# Greasy Ridge, Polar Rim: Refining a Two-Helix Binder

A flat protein surface that is part oil and part water poses an awkward problem. On the target here, a SpoIIAA-like protein from Salinimicrobium, the side chains of Pro67, Val68, Leu71, Phe97 and Phe101 form a greasy patch on the helices. Around it lie groups that prefer polar company: Asn64 and Asn66 in a loop, Asn72 and Glu75 on a helix, and Lys103 in another loop. A binder must cover the first group without stranding the second, because a polar group that gives up water and gets nothing in return costs binding energy.

The target sequence is: MASTLKTKDLDFVILKFHENFVISELKDGVLLEQKKLNRLIKICTDFYKEKRFIYISKRINNYNVNPVVYLNLKEVKNLGGIAIVCSHNNCFSTASFEKNFSKIPFEVFLDFEEAVKWAEDLLKK

The binder is a 65-residue minibinder. Helix 1 and helix 2 both face the target, and a short loop joins them. The starting design is: NLTKEEKIKKIESLEEQIDILRDALGELDEMIKSGDDPEFYKYLKEEFIEQIKKRKKELEEVMNQ

Predicted structure:
Amino acid sequence: MASTLKTKDLDFVILKFHENFVISELKDGVLLEQKKLNRLIKICTDFYKEKRFIYISKRINNYNVNPVVYLNLKEVKNLGGIAIVCSHNNCFSTASFEKNFSKIPFEVFLDFEEAVKWAEDLLKK
Amino acid sequence: NLTKEEKIKKIESLEEQIDILRDALGELDEMIKSGDDPEFYKYLKEEFIEQIKKRKKELEEVMNQ
Repeated sequence: MASTLKTKDLDFVILKFHENFVISELKDGVLLEQKKLNRLIKICTDFYKEKRFIYISKRINNYNVNPVVYLNLKEVKNLGGIAIVCSHNNCFSTASFEKNFSKIPFEVFLDFEEAVKWAEDLLKK
Repeated sequence: NLTKEEKIKKIESLEEQIDILRDALGELDEMIKSGDDPEFYKYLKEEFIEQIKKRKKELEEVMNQ
């Protein structure tokens, strides 16, 4: 298992950076909308620079996503994909609804280690 | 000003995003009926209508270039 290189604990999210992927844990009660997504993108691109990376969201807390945020993510050149790791049954239907908005690779998992393997395989292409 | 090829790609992207939003808008009525967090899905309904309007305006601007 790759070790965490850096942790950033912000007002709405905890980010744990690994070499090729970042793990995101949004805090309870958050609405992820365009302004927050723009902050996440800037933080991630400041860390990875030109290196390709995968964004892995661990949905541990109860929060909402405005899926419009996914529509233009293909414009983030070094973002290779999004993985959602669900810990609750209703997360799958919600994440599947969100998947319809993504034009970059987007997958939903119950198992974190499967998401990491998917991310690593995606980056080899 | 965009090249002809860039303009075509932008139009196709905007039309695709509008189609995604329209399909999702249709799904929201069923999600509201289901009762799990209906106030959030009502918020999304208004959001998707607004985002469709925004993209239709962008389409018009690109077509007039």

Every structure and every verdict below comes from computation, and no experiment has yet tested any of them. Each step makes one swap, or a pair, in the working design, meaning the best version so far. The reader may like to guess each result before reading on.

## 1. R55E

Arg55 sits toward the end of the binder's helix 2. In the starting design it only grazes the target's Val68, Leu71 and Asn72. The swap to glutamate replaces a positive charge with a negative one.

The swap is disfavored by the calculation, so Arg55 stays. Glu55 has no steady contact with the target. The lost contacts were faint and explain little by themselves; the reversal of charge may matter more.

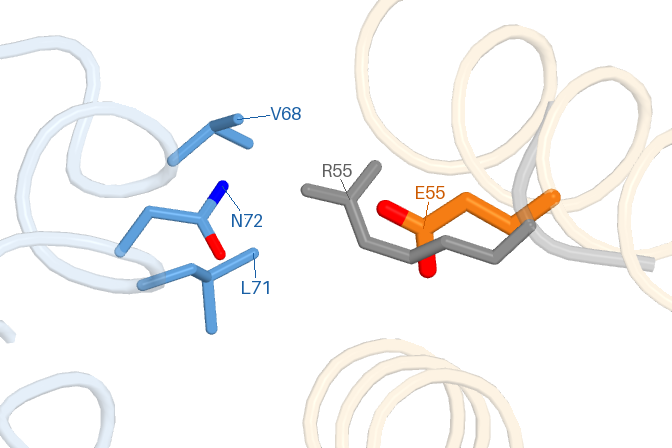
Close-up of R55E, with the old side chain in gray, the new one in orange and the target's Val68, Leu71 and Asn72 in blue. Dashes in these pictures mark polar contacts in a single prediction; some don't hold up in repeat predictions, and the text doesn't count them.

## 2. D37N

Asp37 lies in the loop between the binder's helices, where it makes only marginal contact with the target's Asn64. The swap to asparagine keeps nearly the same size and shape but trades a charged acid for a neutral amide.

The calculation favors this swap, and D37N becomes part of the working design. Asn37 now forms a hydrogen bond with the target's Asn64. A likely reason is that a neutral amide pairs well with another amide and gives up water more cheaply than a full charge does.

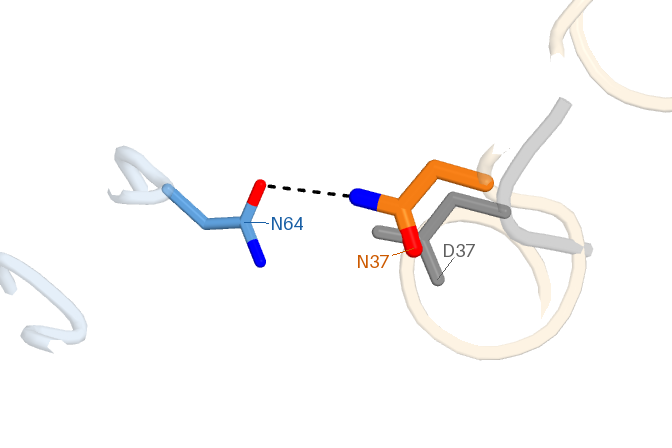
Close-up of D37N beside the target's Asn64.

## 3. F40Q

Phe40 is near the start of the binder's helix 2, with its ring against the target's Leu31 and Asn64. The swap to glutamine replaces that ring with a flexible, polar chain.

This one is strongly disfavored by the calculation, and Phe40 is kept. Gln40 has only a faint contact with Asn64. Nearby, the binder's Asn37 loses its hydrogen bond to Asn64, Gln17 loses its bond to the backbone of Leu71, and Tyr43 no longer rests on Leu31. Glutamine probably cannot replace the broad surface of an aromatic ring here.

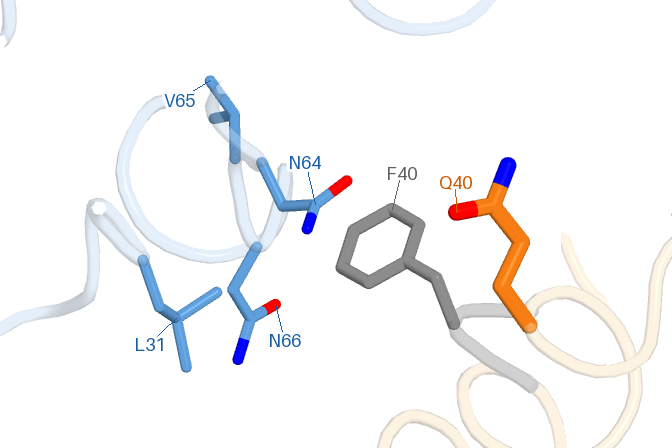
Close-up of F40Q, with the target's Leu31, Asn64, Val65 and Asn66.

## 4. F48Y

Phe48, in the middle of helix 2, is buried against the greasy patch, touching the target's Pro67, Val68, Phe97 and Phe101. The swap to tyrosine keeps the ring and adds one hydroxyl group.

The result is strongly disfavored by the calculation, and the working design does not change. The model no longer places the binder on the target with any confidence, so there are no new contacts to interpret. The likely culprit is the added hydroxyl, a polar group brought into a greasy setting.

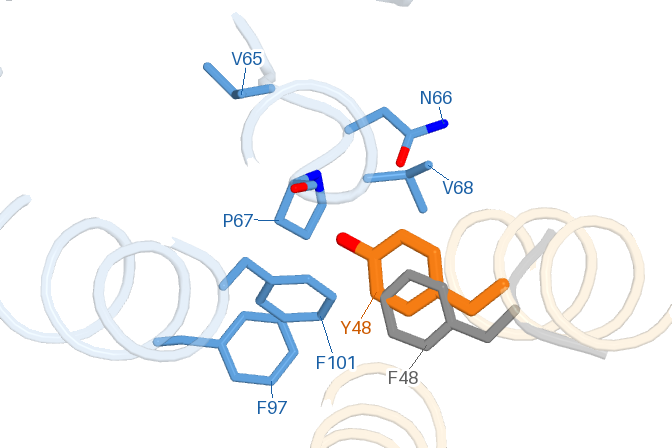
F48Y laid onto the earlier design's pose, near the target's Val65, Asn66, Pro67, Val68, Phe97 and Phe101.

## 5. F40H

Step 5 returns to Phe40, which still covers the target's Leu31 and Asn64. This time the swap is to histidine, whose ring is smaller and more polar.

The calculation is indifferent: F40H comes out level with the working design, which keeps phenylalanine. His40 stays against Asn64 and gains a hydrogen bond to the backbone of the target's Val65, while the contact with Leu31 is gone. Set beside the glutamine result, this suggests that a flat aromatic ring is what the position needs, and that some polarity within it is tolerated.

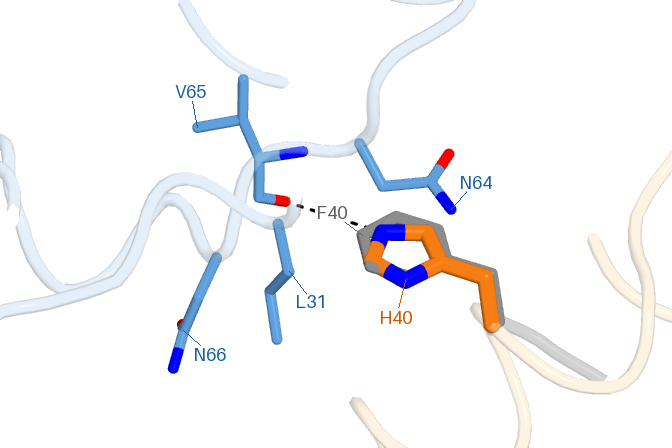
Close-up of F40H, with the target's Leu31, Asn64, Val65 and Asn66.

## 6. I20V

Ile20, on the binder's helix 1, nestles against the target's Leu71 and Phe101. The swap to valine shortens the side chain by one carbon and keeps its branched shape.

Here too the calculation sees no real difference, and isoleucine remains. Val20 still touches both Leu71 and Phe101, although Gln17 of the binder loses its hydrogen bond to the backbone of Leu71. The simplest inference is that valine is greasy and bulky enough to do the same job.

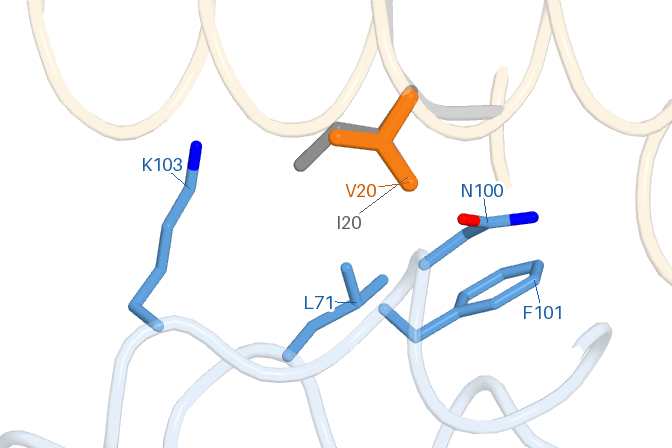
Close-up of I20V, with the target's Leu71, Asn100, Phe101 and Lys103.

## 7. I20L + A24I

Two swaps on helix 1 come together. Ile20 rests on the target's Leu71 and Phe101; Ala24, one turn further along, sits close against Phe97 and Phe101. The first swap moves the branch point of the side chain, and the second puts a much larger group where there was a single methyl.

The pair is strongly disfavored by the calculation and is not carried forward. Leu20 keeps Phe101 but loses Leu71, while Ile24 still touches both phenylalanines. Around them, the binder's Leu21 and Gln17 lose contacts with Leu71, and Glu27 leaves Phe97, though Leu44 gains contact with Phe97. Added bulk at a close-fitting spot may push the helix out of place, but this step cannot say which swap does the harm.

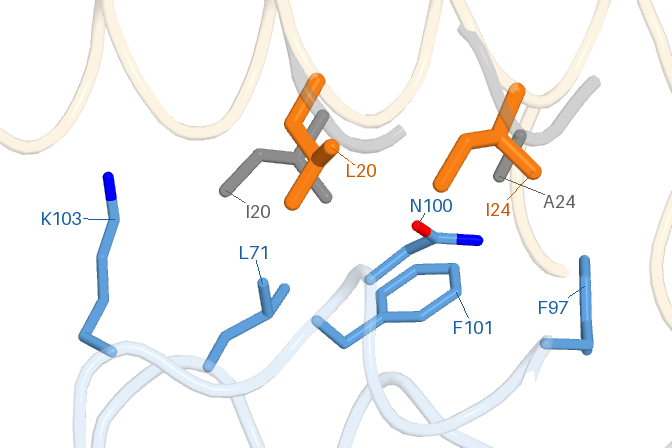
Close-up of I20L + A24I, with the target's Leu71, Phe97, Asn100, Phe101 and Lys103.

## 8. S13Q + M31W

This pair spans helix 1. Ser13, near its beginning, has no steady contact with the target. Met31, near its end, lies against the target's Phe97. The swaps put a longer amide at position 13 and a large aromatic ring at position 31.

The pair is favored by the calculation, and both swaps join D37N in the working design. Gln13 forms hydrogen bonds with the target's Asn72 and Glu75. Trp31 keeps Phe97 and also covers Ser93 and Thr94. Greater reach at one end and a wider greasy surface at the other both make chemical sense, but the credit belongs to the pair, since neither swap is tried alone.

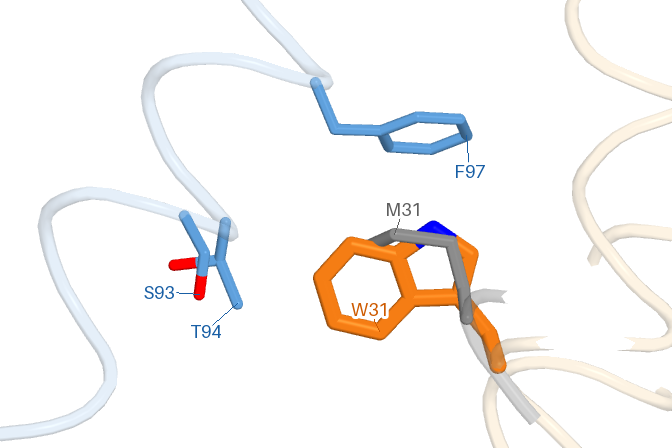
Close-up of M31W, with the target's Ser93, Thr94 and Phe97.

## 9. A24T

Ala24 is still tucked against the target's Phe97 and Phe101. The swap to threonine adds a little bulk and a hydroxyl group.

It is disfavored by the calculation, so alanine stays. Thr24 touches the same phenylalanines, but the binder's new Trp31 loses its contact with Phe97. The extra size or the extra polarity could be to blame; either would be out of place in a tight, greasy spot.

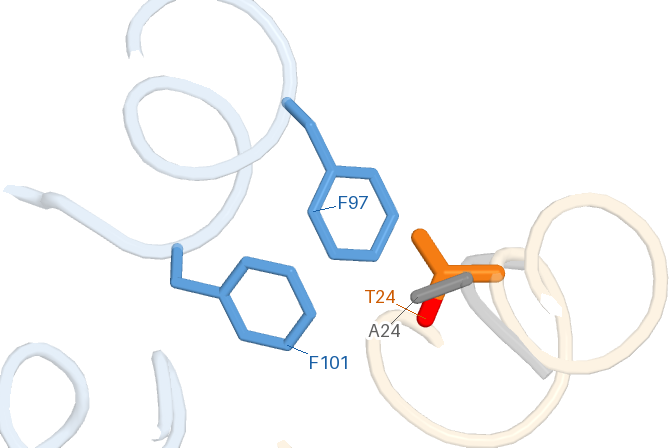
Close-up of A24T, with the target's Phe97 and Phe101.

## 10. R55I

Arg55, which now skims the target's Leu71 and Asn72, is changed again. The swap to isoleucine removes the charge and leaves a greasy, branched side chain.

Once more the calculation disfavors the change, and arginine is retained. Ile55 makes no steady contact with the target. Glutamate and isoleucine have little in common except that neither is positively charged, so the positive charge may be what helps. The contacts are too slight to settle it.

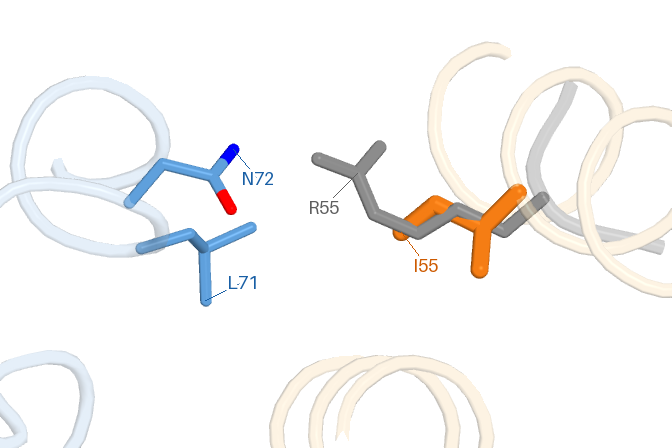
Close-up of R55I, with the target's Leu71 and Asn72.

## 11. Q13K

Gln13, newly added, holds hydrogen bonds to the target's Asn72 and Glu75. The swap to lysine offers similar reach and a positive charge.

By the calculation, the result is a tie, and glutamine stays in the working design. Lys13 keeps a hydrogen bond to Asn72 and forms a salt bridge with Glu75. The gain in charge attraction is probably offset by the cost of taking water away from the charged groups.

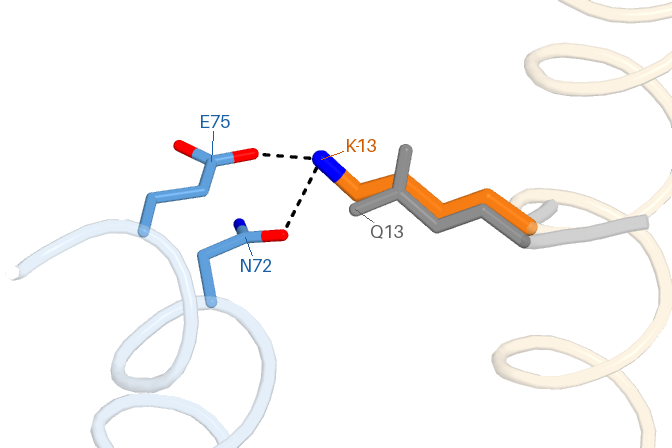
Close-up of Q13K, with the target's Asn72 and Glu75.

## 12. L21E

Leu21, on helix 1, lies against the target's Leu71. The swap to glutamate replaces a greasy side chain with a charged one.

The calculation strongly disfavors it, and leucine remains. Glu21 still touches Leu71, but hydrogen bonds disappear elsewhere: from the binder's Gln17 to the backbone of Leu71, and from Tyr43 and Glu47 to the target's Asn66. A negative charge pressed against a greasy leucine is a poor match, which is the likely root of the trouble.

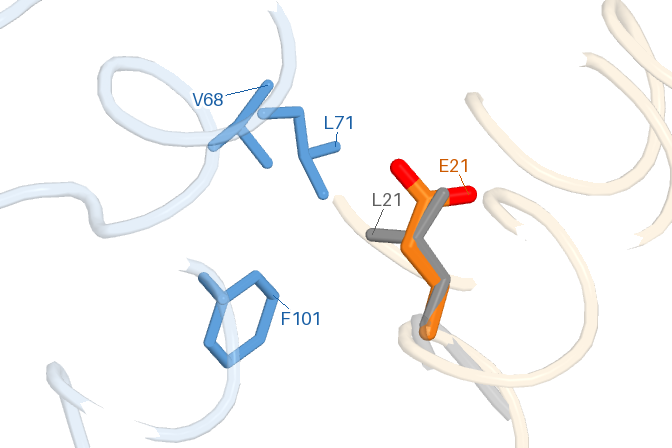
Close-up of L21E, with the target's Val68, Leu71 and Phe101.

## 13. E27A + R55M

Glu27, on helix 1, lies along the target's Phe97, while Arg55 on helix 2 lightly meets Leu71 and Asn72. The swaps shorten the first side chain to a methyl and replace the second with an uncharged, greasy chain.

Together they are strongly disfavored by the calculation, and neither is kept. Ala27 no longer reaches the target, and Met55 makes only slight contact with Leu71. The binder's Leu21 also loses Leu71, and Phe48 loses Phe97. Lost cover over Phe97 is a plausible factor, but the shares of the two swaps cannot be separated.

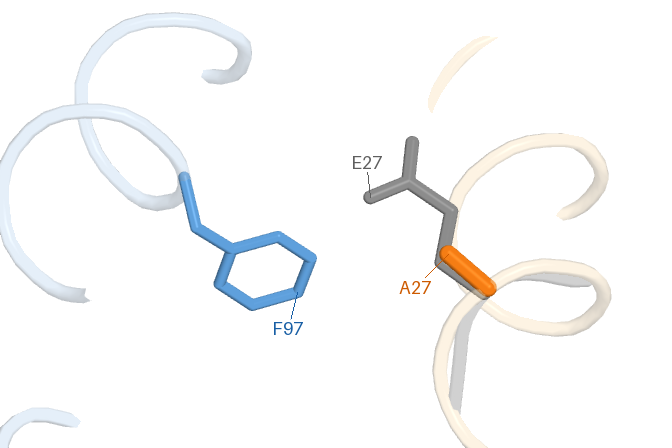
Close-up of E27A, with the target's Phe97.

## 14. Q13E

Gln13 still bonds to the target's Asn72 and Glu75. The swap to glutamate changes the amide into a negatively charged acid of almost the same size.

The calculation again finds nothing to choose between them, so Gln13 stays. Glu13 forms a salt bridge with the target's Lys74 but sits close to Glu75, which carries the same charge. Attraction to one neighbor and repulsion from the other may roughly cancel.

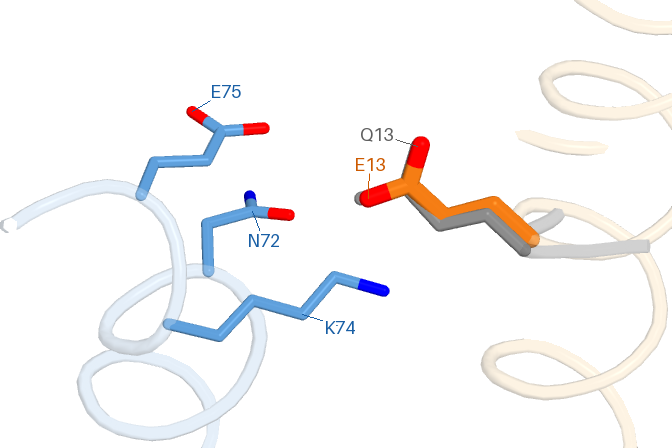
Close-up of Q13E, with the target's Asn72, Lys74 and Glu75.

## 15. Q17F + E47Y

Both swaps turn polar residues into aromatic ones. On helix 1, Gln17 lies on the target's Leu71 and hydrogen-bonds to its backbone and to Asn72. On helix 2, Glu47 touches Asn66 and hydrogen-bonds to it.

The combination is strongly disfavored by the calculation and is dropped. Phe17 keeps only the contact with Leu71. Tyr47 covers Asn66 and Val68 without the former hydrogen bond. The binder's Glu16 loses its packing against Lys103, Ala24 leaves Phe101, and Leu21 shifts from Leu71 to Val68. The pair probably suffers from leaving the target's polar groups without partners, though the blame cannot be divided.

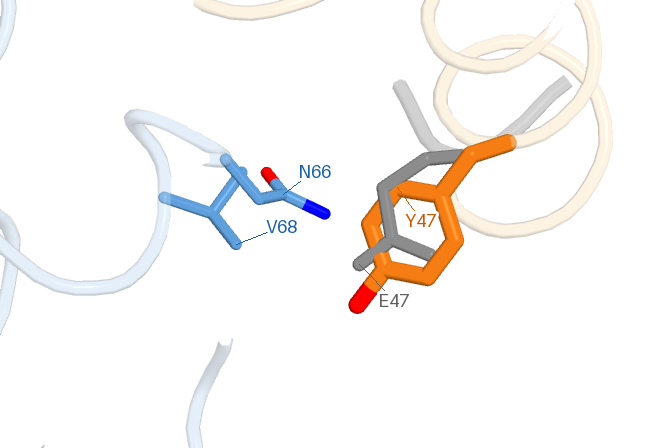
Close-up of E47Y, with the target's Asn66 and Val68.

## 16. N37T

Asn37, in the loop, holds its hydrogen bond to the target's Asn64. The swap to threonine leaves a shorter side chain with a hydroxyl in place of the amide.

This is disfavored by the calculation, and asparagine is kept. Thr37 has no steady contact with the target. The binder's Trp31 loses Ser93 and Thr94, and Tyr43 loses Leu31, while Glu27 gains a hydrogen bond to Asn100. Threonine is probably too short to replace the amide.

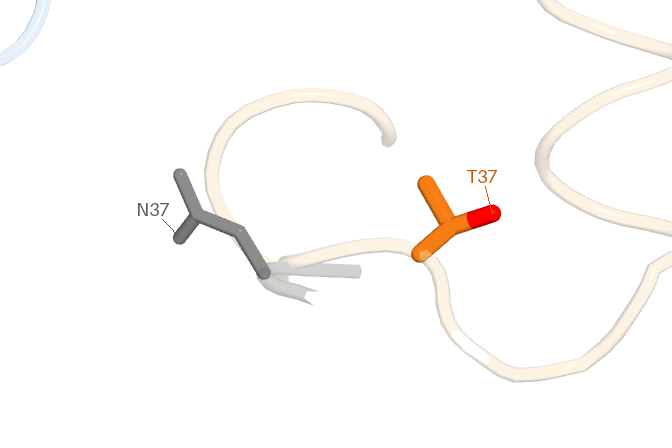
N37T, with the old binder laid onto the new pose and no target residue close enough to be drawn.

## 17. F40Q

The swap from step 3 is tried again, now in the improved background. Phe40 here covers the target's Leu31, Asn64 and Val65.

The verdict repeats: strongly disfavored by the calculation, with Phe40 retained. This time Gln40 does form a hydrogen bond with Asn64, yet the binder's Asn37 loses its own bond to that residue, Tyr43 loses its bond to Asn66, and Leu44 leaves Pro67. One hydrogen bond apparently does not make up for the missing ring.

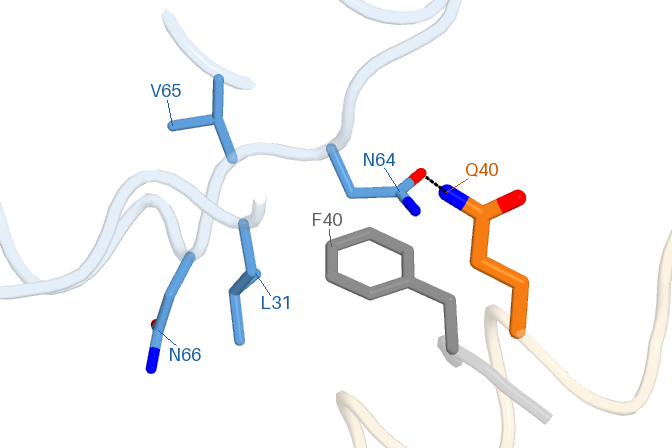
Close-up of F40Q in the later working design, with the target's Leu31, Asn64, Val65 and Asn66.

## 18. Y43N

Tyr43, on helix 2, rests on the target's Leu31 and hydrogen-bonds to Asn66. The swap to asparagine keeps some polarity but gives up the ring and much of the length.

It is disfavored by the calculation, and tyrosine stays. Asn43 has no steady contact with the target, so both interactions are lost. The smaller side chain is probably unable to span the distance.

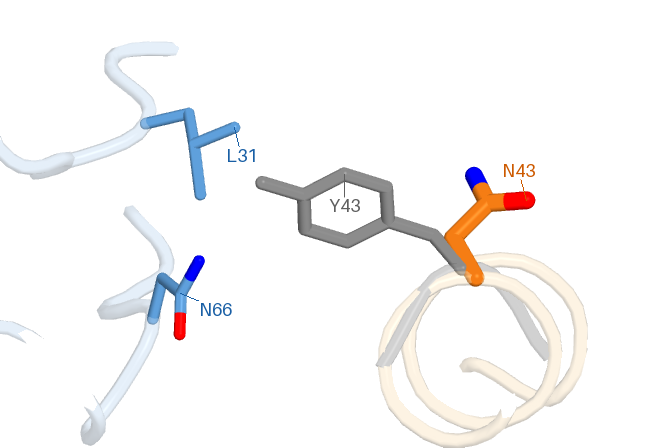
Close-up of Y43N, with the target's Leu31 and Asn66.

## 19. Y41F

Tyr41, also on helix 2, comes only marginally near the target's Thr94. The swap to phenylalanine removes its hydroxyl and nothing else.

The calculation rates the versions as equal, and tyrosine is kept. Phe41 has no steady contact with the target. With so little contact to begin with, the hydroxyl seems to contribute little to the interface.

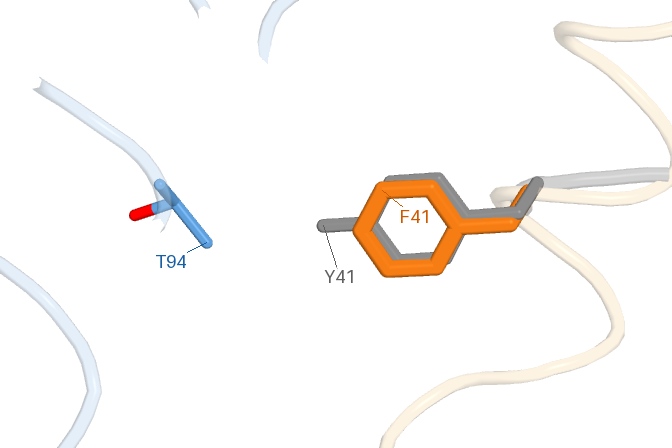
Close-up of Y41F, with the target's Thr94.

## The final design

The best design overall carries D37N, S13Q and M31W, and the calculation strongly favors it over the starting design. Its sequence is: NLTKEEKIKKIEQLEEQIDILRDALGELDEWIKSGDNPEFYKYLKEEFIEQIKKRKKELEEVMNQ

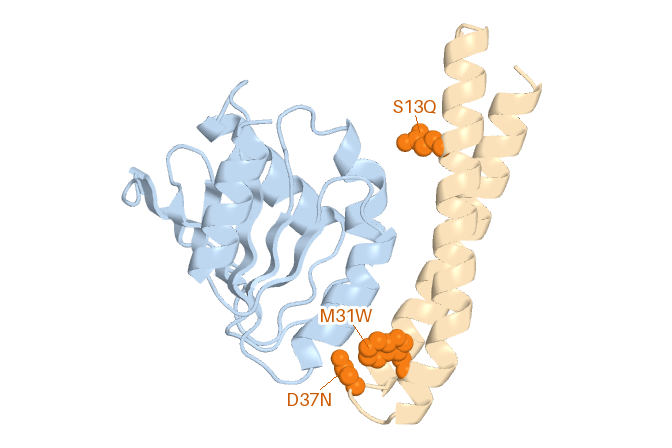
The whole final complex, with the target in pale blue, the binder in pale orange and the side chains that differ from the start as orange spheres.

## What this target wants from a binder

The predictions favor a greasy center. Against the target's Leu71, Phe97 and Phe101, position 20 accepts isoleucine or valine, while leucine was tried only alongside A24I. Position 21 favors leucine over glutamate. Position 24 favors alanine: threonine is disfavored alone, and isoleucine failed only as part of a pair. Position 48 favors phenylalanine, and even one added hydroxyl is heavily penalized.

Around Leu31, Asn64 and Asn66, the predictions favor an aromatic ring at position 40, either phenylalanine or histidine, and tyrosine at position 43, which combines a ring with a hydrogen bond. In the loop, asparagine at 37 is preferred to both aspartate and threonine.

At the edges, position 13 takes glutamine, lysine or glutamate equally well, all long and polar. The benefit of leaving serine there was seen only together with tryptophan at 31. Arginine at 55 is preferred to glutamate or isoleucine, for reasons the contacts leave unclear. Gln17, Glu27 and Glu47 are best left alone for now, since their replacements failed only in pairs.

What to avoid, then, is charge or stray polarity in the greasy center, extra bulk at position 24, and short or ringless side chains where an aromatic ring spans the gap to the loops.